Student: A methionine on an exposed strand stands out at this site on the copper chaperone PCu(A)C, from unclassified Ignavibacteriales. The target sequence is: MKKLFLLFFGLLISCNTAGDFNITNQWFRPAVKGMNTALYFTIDNNTNQTDTLFSVKSNIAGMVQIHETFEKNRLKGMRAIEYVAVKPHTKIYFKPGGLHVMVMNLKNDYKKNSSAEFELYFKKKGLVKIKAVAKE

The starting minibinder, 66 residues long, is: EIRYILKKYKYLDKKYKKLLKKVKKNGMKEEDIEKAYLYLLSVFRAPFDDVDEEALYKQVLEDLKQ

Folding the sequences together gives this model.
Amino acid sequence: MKKLFLLFFGLLISCNTAGDFNITNQWFRPAVKGMNTALYFTIDNNTNQTDTLFSVKSNIAGMVQIHETFEKNRLKGMRAIEYVAVKPHTKIYFKPGGLHVMVMNLKNDYKKNSSAEFELYFKKKGLVKIKAVAKE
Amino acid sequence: EIRYILKKYKYLDKKYKKLLKKVKKNGMKEEDIEKAYLYLLSVFRAPFDDVDEEALYKQVLEDLKQ
């Protein structure tokens, strides 16, 4: 009787942990071997602490970098950035024309509806593995 | 007219410049120009939904003259 009650409390704690920090809407553009693509997602920080994305890795590419785009005086470009801070109770959107993860020199083809794994490194949360779907 | 910038990316810029050198070395063959263009297109289509392909191709031709 008392031991079953303790197991029930353990399940309730586990449910609360799943909702506080989430990566959602992860996708990347289809692309062929040797070319480049971009990974997109939303970081949803519903915790009481700032966290910081400082690295992204994947075995599918020769190089992976966190980028932002710029457009000024009829110039379009992108630049690598070292990190992205995510304040408490905020969302950060990686979208075309904004923040993206540049995925360079693909080792294989990735068609629409295929998937790939990415490793997102956060200063507090640590390693978050995600699966993203190739879509257009 | 729009220009596309490879700022502070030795990896991407080095590969593009290598393709341009091959175009010049091989006598400005259309096949080699197309490869340099398609590479540069893949770079900018990744982060942007709306790449001006005509401007990008003209940029490749201008880069070959330098």

How do they meet?

Tutor: Every structure and binding effect we discuss is predicted, and none is measured. That methionine, target Met78, touches binder Tyr9, Phe44 and Pro47. A short binder strand pairs with the backbone of target Arg74 and Lys76, while the end of the binder's second helix lies against target Arg29, Tyr40, His100 and Met102.

Student: In the binder's first helix, Leu12 rests on target Met104; in the second, Tyr39 grazes target Met35 and Asn36. Is L12A+Y39F predicted to improve binding, or is it a liability?

Tutor: It improves predicted binding and becomes the baseline, the design we build on. Ala12 has no steady contact and Phe39 only brushes Asn36. Binder Lys8 gains target Phe70 and Arg79, and Tyr9 trades target Arg79 for Met102. That resettling may explain the gain, though neither substitution is isolated.

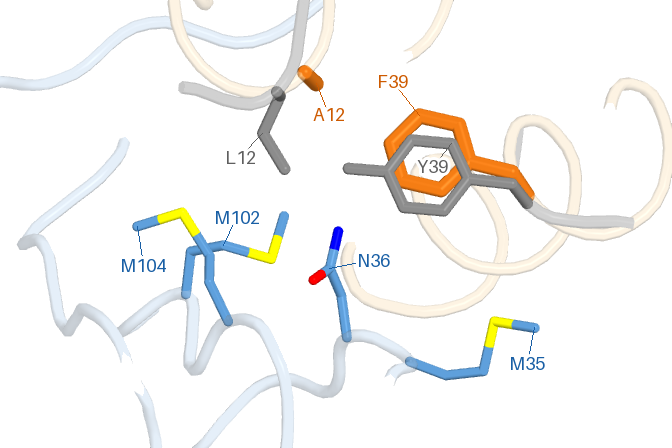
L12A+Y39F near target Met35, Asn36 and Met104, with old side chains gray, new ones orange and target residues blue. Throughout, dashed lines are the polar contacts of just the one model drawn; the description keeps to bonds found in a majority of the models.

Student: Binder Ile5, in the strand, touches target Leu75 and pairs with Lys76. In the second helix, Arg45 bonds through its backbone to target Arg29, and Pro47 contacts target Thr69, Met78, His100 and Met102. What's I5D+R45K+P47A likely to do to binding?

Tutor: Likely enhance it, so all three join the baseline. Their backbone hydrogen bonds persist, including one from position 47 to target Gly97. Asp5 lets go of Leu75, and Ala47 keeps Met78 and His100. A smaller residue may settle better there, but the credit is shared.

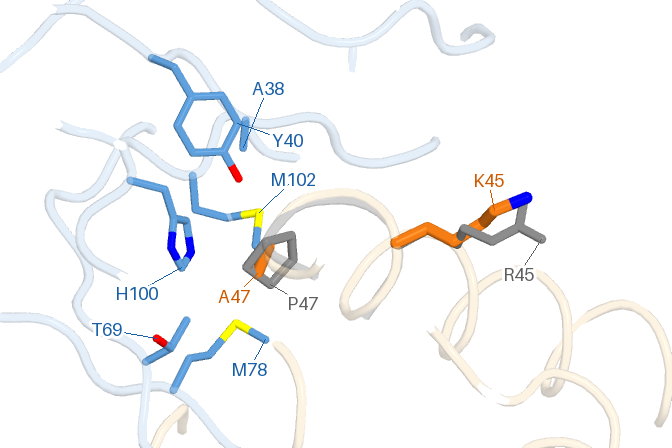
P47A and R45K with target Thr69, Met78, His100 and Met102.

Student: Binder Arg3 pairs with the target strand and touches its Leu75, and Phe44 lies on target Met78. Ala46, near the helix end, contacts target Thr37, Ala38 and Met102, with backbone bonds to Arg29 and Tyr40. How does R3W+F44L+A46Y stack up against the baseline?

Tutor: Far behind it on predicted binding. Trp3 keeps the same contacts, but Leu44 hardly reaches Met78. Tyr46 loses Met102 and the Arg29 bond, and binder Ser42 loses target Met35 and Asn36. Crowding at 46 and thinner packing at 44 are both plausible causes.

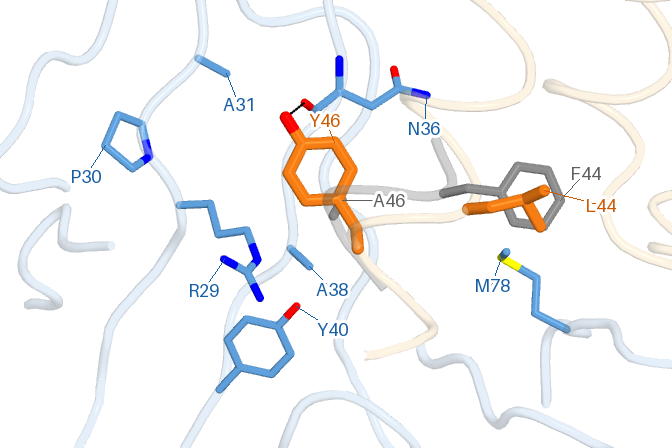
A46Y and F44L among target Arg29, Asn36, Tyr40 and Met78.

Student: Binder Glu1 skims target Arg74, helical Val43 touches target Met78, and loop residue Phe48 lies against target Thr69, Lys76 and Gly97. Should E1W+V43M+F48H improve binding, or is it a liability?

Tutor: It's a large predicted liability. Trp1 stays peripheral, while Met43 adds target Asn36, Met102 and Met104. His48 bonds to target Gly77 but gives up Gly97 and a backbone bond to target Arg29. Perhaps methionine overfills its space, or the smaller, more polar ring replaces phenylalanine poorly.

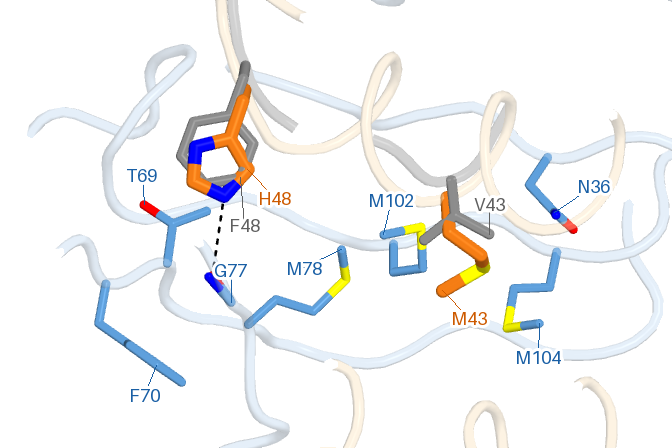
F48H and V43M beside target Thr69, Gly77, Met78 and Met102.

Student: Lys15, in the binder's first helix, only just reaches target Gly34 and Asn105. What's K15T likely to do to binding?

Tutor: Likely diminish it. Thr15 holds no lasting contact, and binder Ile2 and Arg3 lose packing against the target strand. The local contacts don't explain this, though threonine's branched side chain generally suits helices less well.

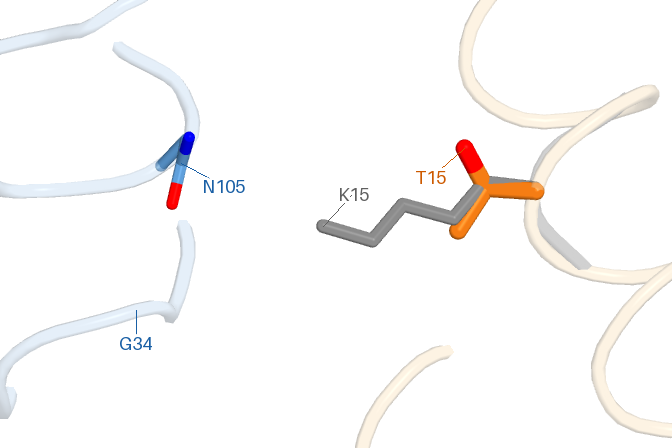
K15T near target Gly34 and Asn105.

Student: Binder Ala46 nestles against target Thr37, Ala38 and Met102. How does the A46V mutant compare with the baseline?

Tutor: Behind it on computed binding. Val46 keeps those contacts and adds packing against target Arg29, but binder Ser42 loses its hydrogen bond to target Asn36. This lone substitution suggests that even two extra methyl groups disturb the fit.

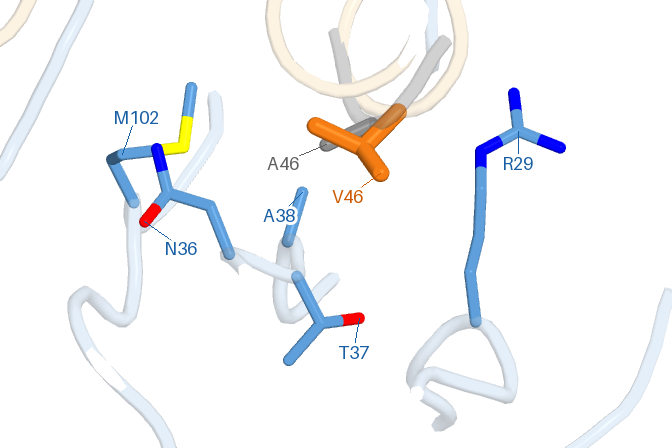
A46V against target Arg29, Thr37, Ala38 and Met102.

Student: Binder Ile2, just before the strand, touches target Lys76, and Phe44 covers target Met78. Is I2M+F44K expected to help binding or hurt it?

Tutor: It's expected to hurt badly. Met2 spreads across target Glu71, Arg74, Leu75 and Lys76. Lys44 still touches Met78 and bonds to the Lys76 backbone. Placing a charge where an aromatic ring meets methionine may cost more than these additions repay.

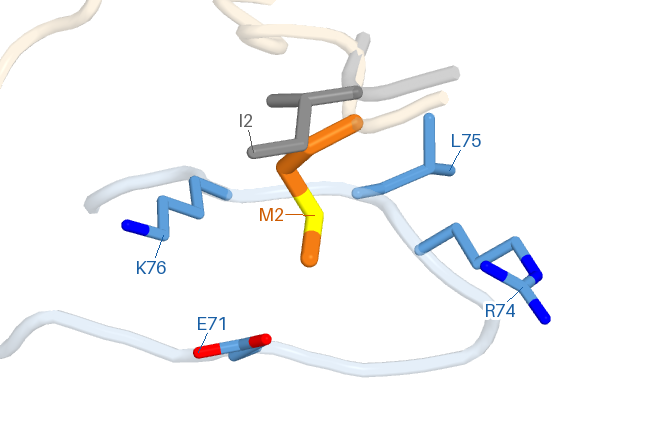
I2M alongside target Glu71, Arg74, Leu75 and Lys76.

Student: Binder loop residue Tyr9 contacts target His67, Met78, Met102 and Met104. Val43 also meets Met78, and Ala46 sits on target Thr37, Ala38 and Met102. What's Y9F+V43A+A46Y likely to do to binding?

Tutor: Likely diminish it greatly. Phe9 keeps its partners and Ala43 makes only glancing contact. Tyr46 reaches the backbone of target Pro30, but binder residues 45, 46 and 48 all lose their backbone bonds to target Arg29. Bulk at 46 is again a suspect, though it isn't isolated.

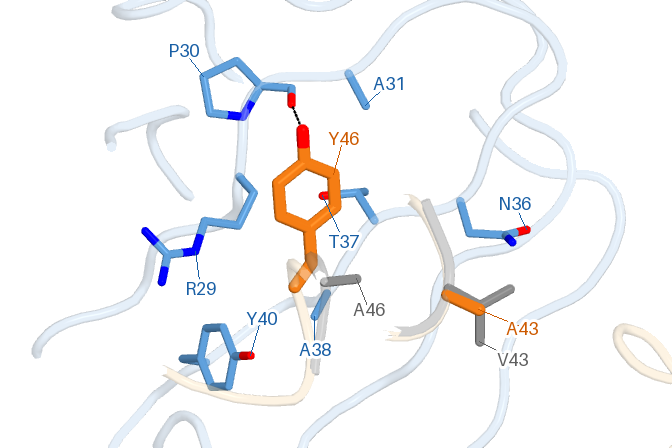
A46Y and V43A with target Arg29, Pro30, Thr37 and Tyr40.

Student: Binder Arg3 leans on target Leu75, first-helix Tyr11 on target Met63 and Met104, and Ala47 on target Met78 and His100. How does R3A+Y11F+A47I stack up?

Tutor: Far behind the baseline on modelled binding. Ala3 loses Leu75 and Phe11 loses Met63. Ile47 adds target Thr69, yet binder Ala46 loses packing and Phe48 loses its bond to target Arg29. The larger side chain may lift its neighbours away.

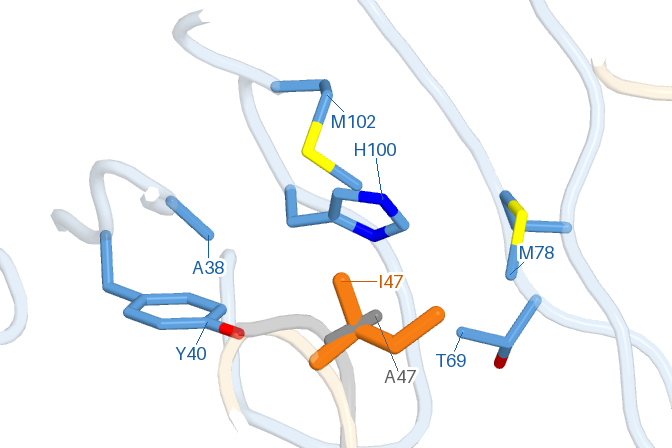
A47I among target Thr69, Met78, His100 and Met102.

Student: Binder Arg3 pairs with target Arg74 and Lys76, Phe39 grazes target Met35 and Asn36, and Phe44 rests on target Met78. Does R3M+F39N+F44N improve predicted binding, or is it a liability?

Tutor: It's a severe liability in the prediction. Met3 loses the Arg74 pairing and target Leu75, while Asn39 and Asn44 scarcely reach the target. Asparagine is polar and a poor helix former, so both packing and fold could suffer.

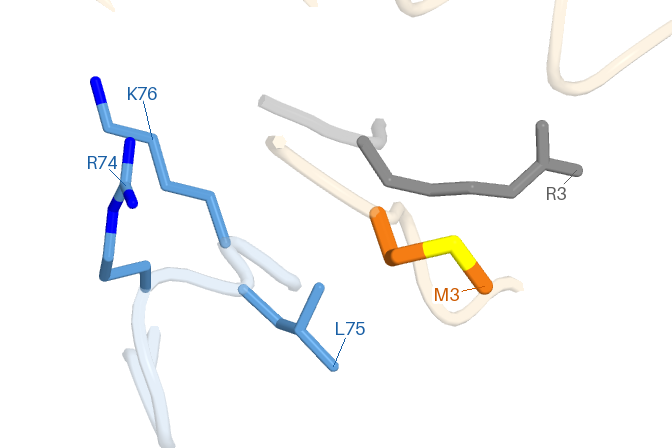
R3M beside target Arg74, Leu75 and Lys76.

Student: Asp50, in a binder loop, has a backbone hydrogen bond to target Lys76. What's D50N likely to do to binding?

Tutor: Likely nothing, and the baseline stays. Asn50 merely brushes Lys76, which suggests that neither the bond nor the negative charge contributes much.

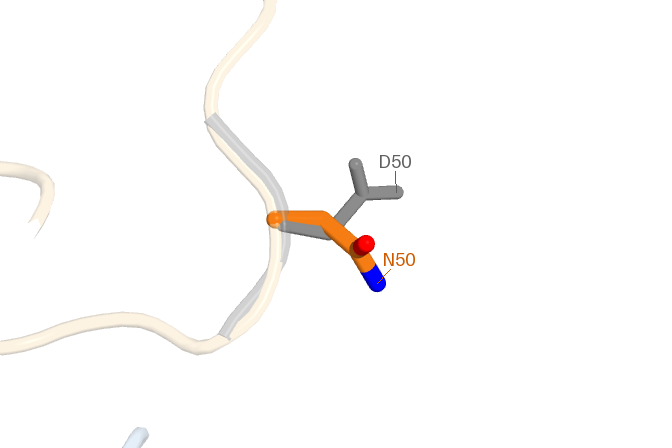
D50N, with no target residue close enough to draw.

Student: Binder Arg3 touches target Leu75, loop residue Lys8 lies along target Phe70 and Arg79, and Ala47 meets target Met78 and His100. Where does R3K+K8Q+A47M stand against the baseline?

Tutor: Far behind on predicted binding. Lys3 loses Leu75, while Gln8 keeps both partners. Met47 adds target Thr69 and Met102, but binder Ala46 loses Met102 and Phe48 loses target Arg29. The resemblance to the isoleucine mutant suggests limited room at 47, although both mutants also replace Arg3.

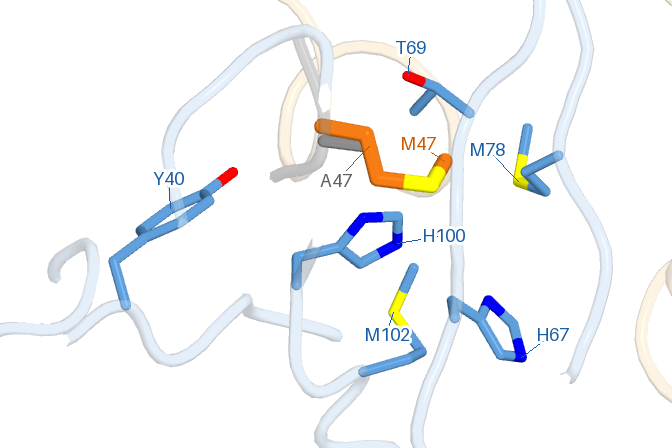
A47M with target Thr69, Met78, His100 and Met102.

Student: Binder Ile2 and Asp50 both contact target Lys76, and Ala46 tucks against target Thr37, Ala38 and Met102. Should I2M+A46K+D50N improve binding, or is it a liability?

Tutor: It's a major predicted liability. The binder can't be placed reliably, so there are no new contacts to read. Since D50N alone is neutral, a long, charged lysine in the tight space at 46 is the likeliest cause, without clearing I2M.

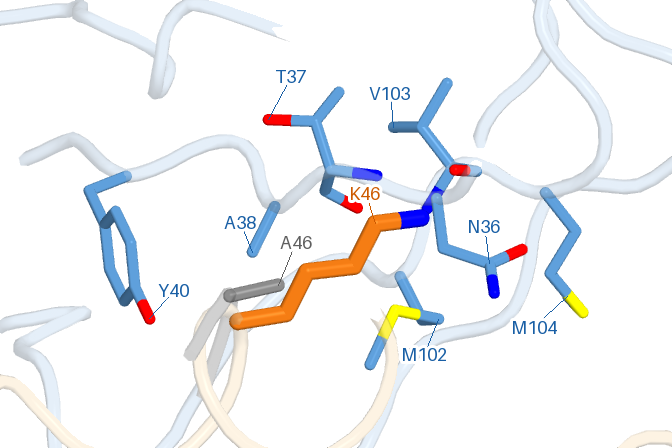
A46K laid onto the earlier design's pose, near target Thr37, Ala38, Tyr40 and Met102.

Student: Binder Glu1 grazes target Arg74, Lys8 contacts target Phe70 and Arg79, and the Lys45 backbone bonds to target Arg29. What's E1D+K8E+K45R likely to do to binding?

Tutor: Likely nothing, so none is carried forward. Those contacts persist, and Glu8 adds a salt bridge to Arg79. Water competes for exposed charges, which may be why the bridge brings no evident gain.

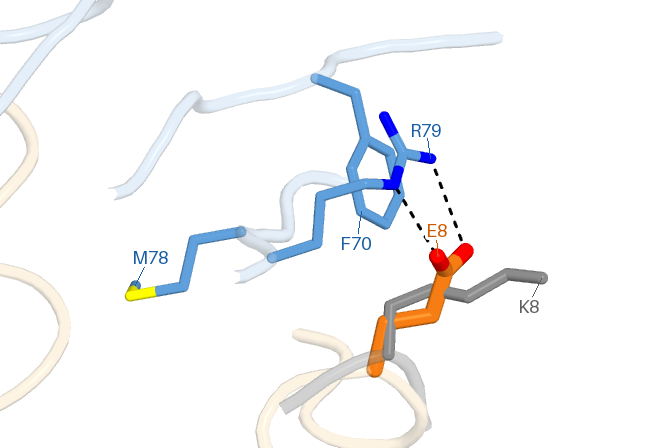
K8E near target Phe70, Met78 and Arg79.

Student: Binder Val43 presses on target Met78 from the second helix. How does V43A alone stack up against the baseline?

Tutor: Ahead of it on predicted binding, making it the new baseline. Ala43 only skims target Asn36, Met78 and Met102. Binder Tyr9 gains a hydrogen bond to Asn36 and Phe39 settles on target Met35, although Tyr11 loses target Met63. Alanine favors helices and may let its neighbours seat better. The earlier mutant containing V43A therefore probably suffers from its other substitutions.

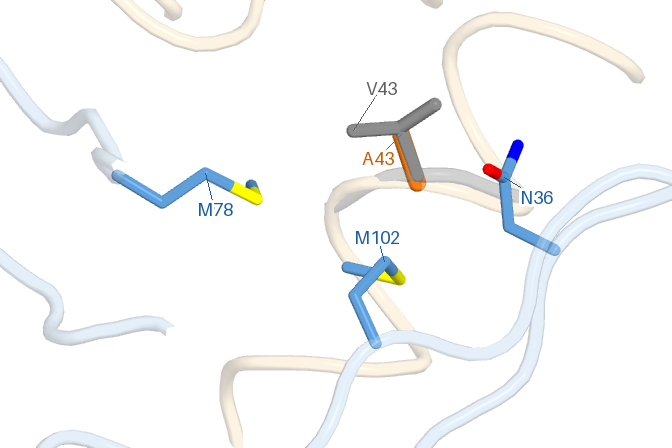
V43A facing target Asn36, Met78 and Met102.

Student: Binder Ile2 touches target Lys76, Asp50 now just grazes it, and Phe48 lies against target Thr69, Lys76 and Gly97. Is I2V+F48N+D50F predicted to improve binding, or is it a liability?

Tutor: It's a predicted liability. Val2 keeps Lys76, and Phe50 finds no steady partner. Asn48 retains the backbone bond to target Arg29 but none of the ring's packing, which plausibly accounts for the drop.

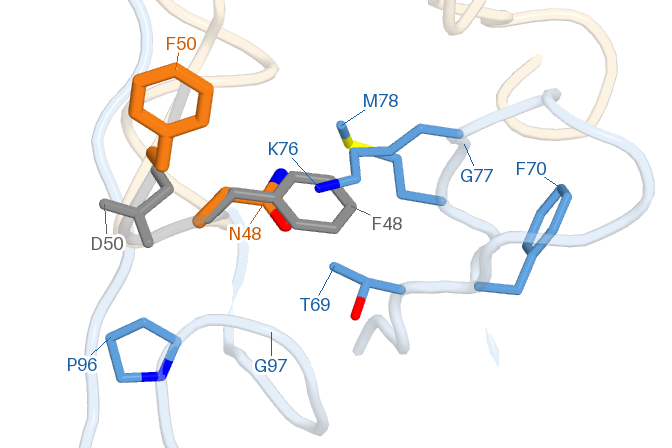
F48N and D50F near target Thr69, Lys76 and Gly97.

Student: Which design comes out best overall?

Tutor: The one carrying I5D+L12A+Y39F+V43A+R45K+P47A, with a confidently modelled interface and far better predicted binding than the start. Its sequence is: EIRYDLKKYKYADKKYKKLLKKVKKNGMKEEDIEKAYLFLLSAFKAAFDDVDEEALYKQVLEDLKQ

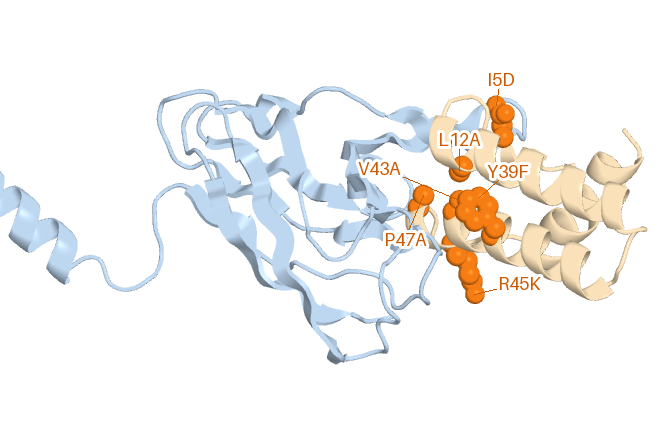
The final complex, with the target pale blue, the binder pale orange and side chains that differ from the start as orange spheres.

Student: So what does this target want from a binder?

Tutor: The predictions favor a close backbone fit. Binder positions 3 and 5 pair with the target strand at Arg74 and Lys76, while 45 through 48 bond to target Arg29, Tyr40 and Gly97. Alanine is preferred at 43, 46 and 47, with single substitutions supporting the first two.

Around those small residues, they favor aromatic rings: binder Tyr9 and Phe44 on target Met78, and Phe48 against target Thr69 and Lys76, though that evidence comes from combined substitutions. The best design also keeps binder Arg3 on target Leu75, Ser42 bonded to target Asn36, and Asp49 in a salt bridge with target Arg29.

They argue against bulk at binder 43, 46 and 47, polar replacements at 44 and 48, and threonine at 15. Extra contacts from one side chain appear to be worth little when its neighbours lose theirs.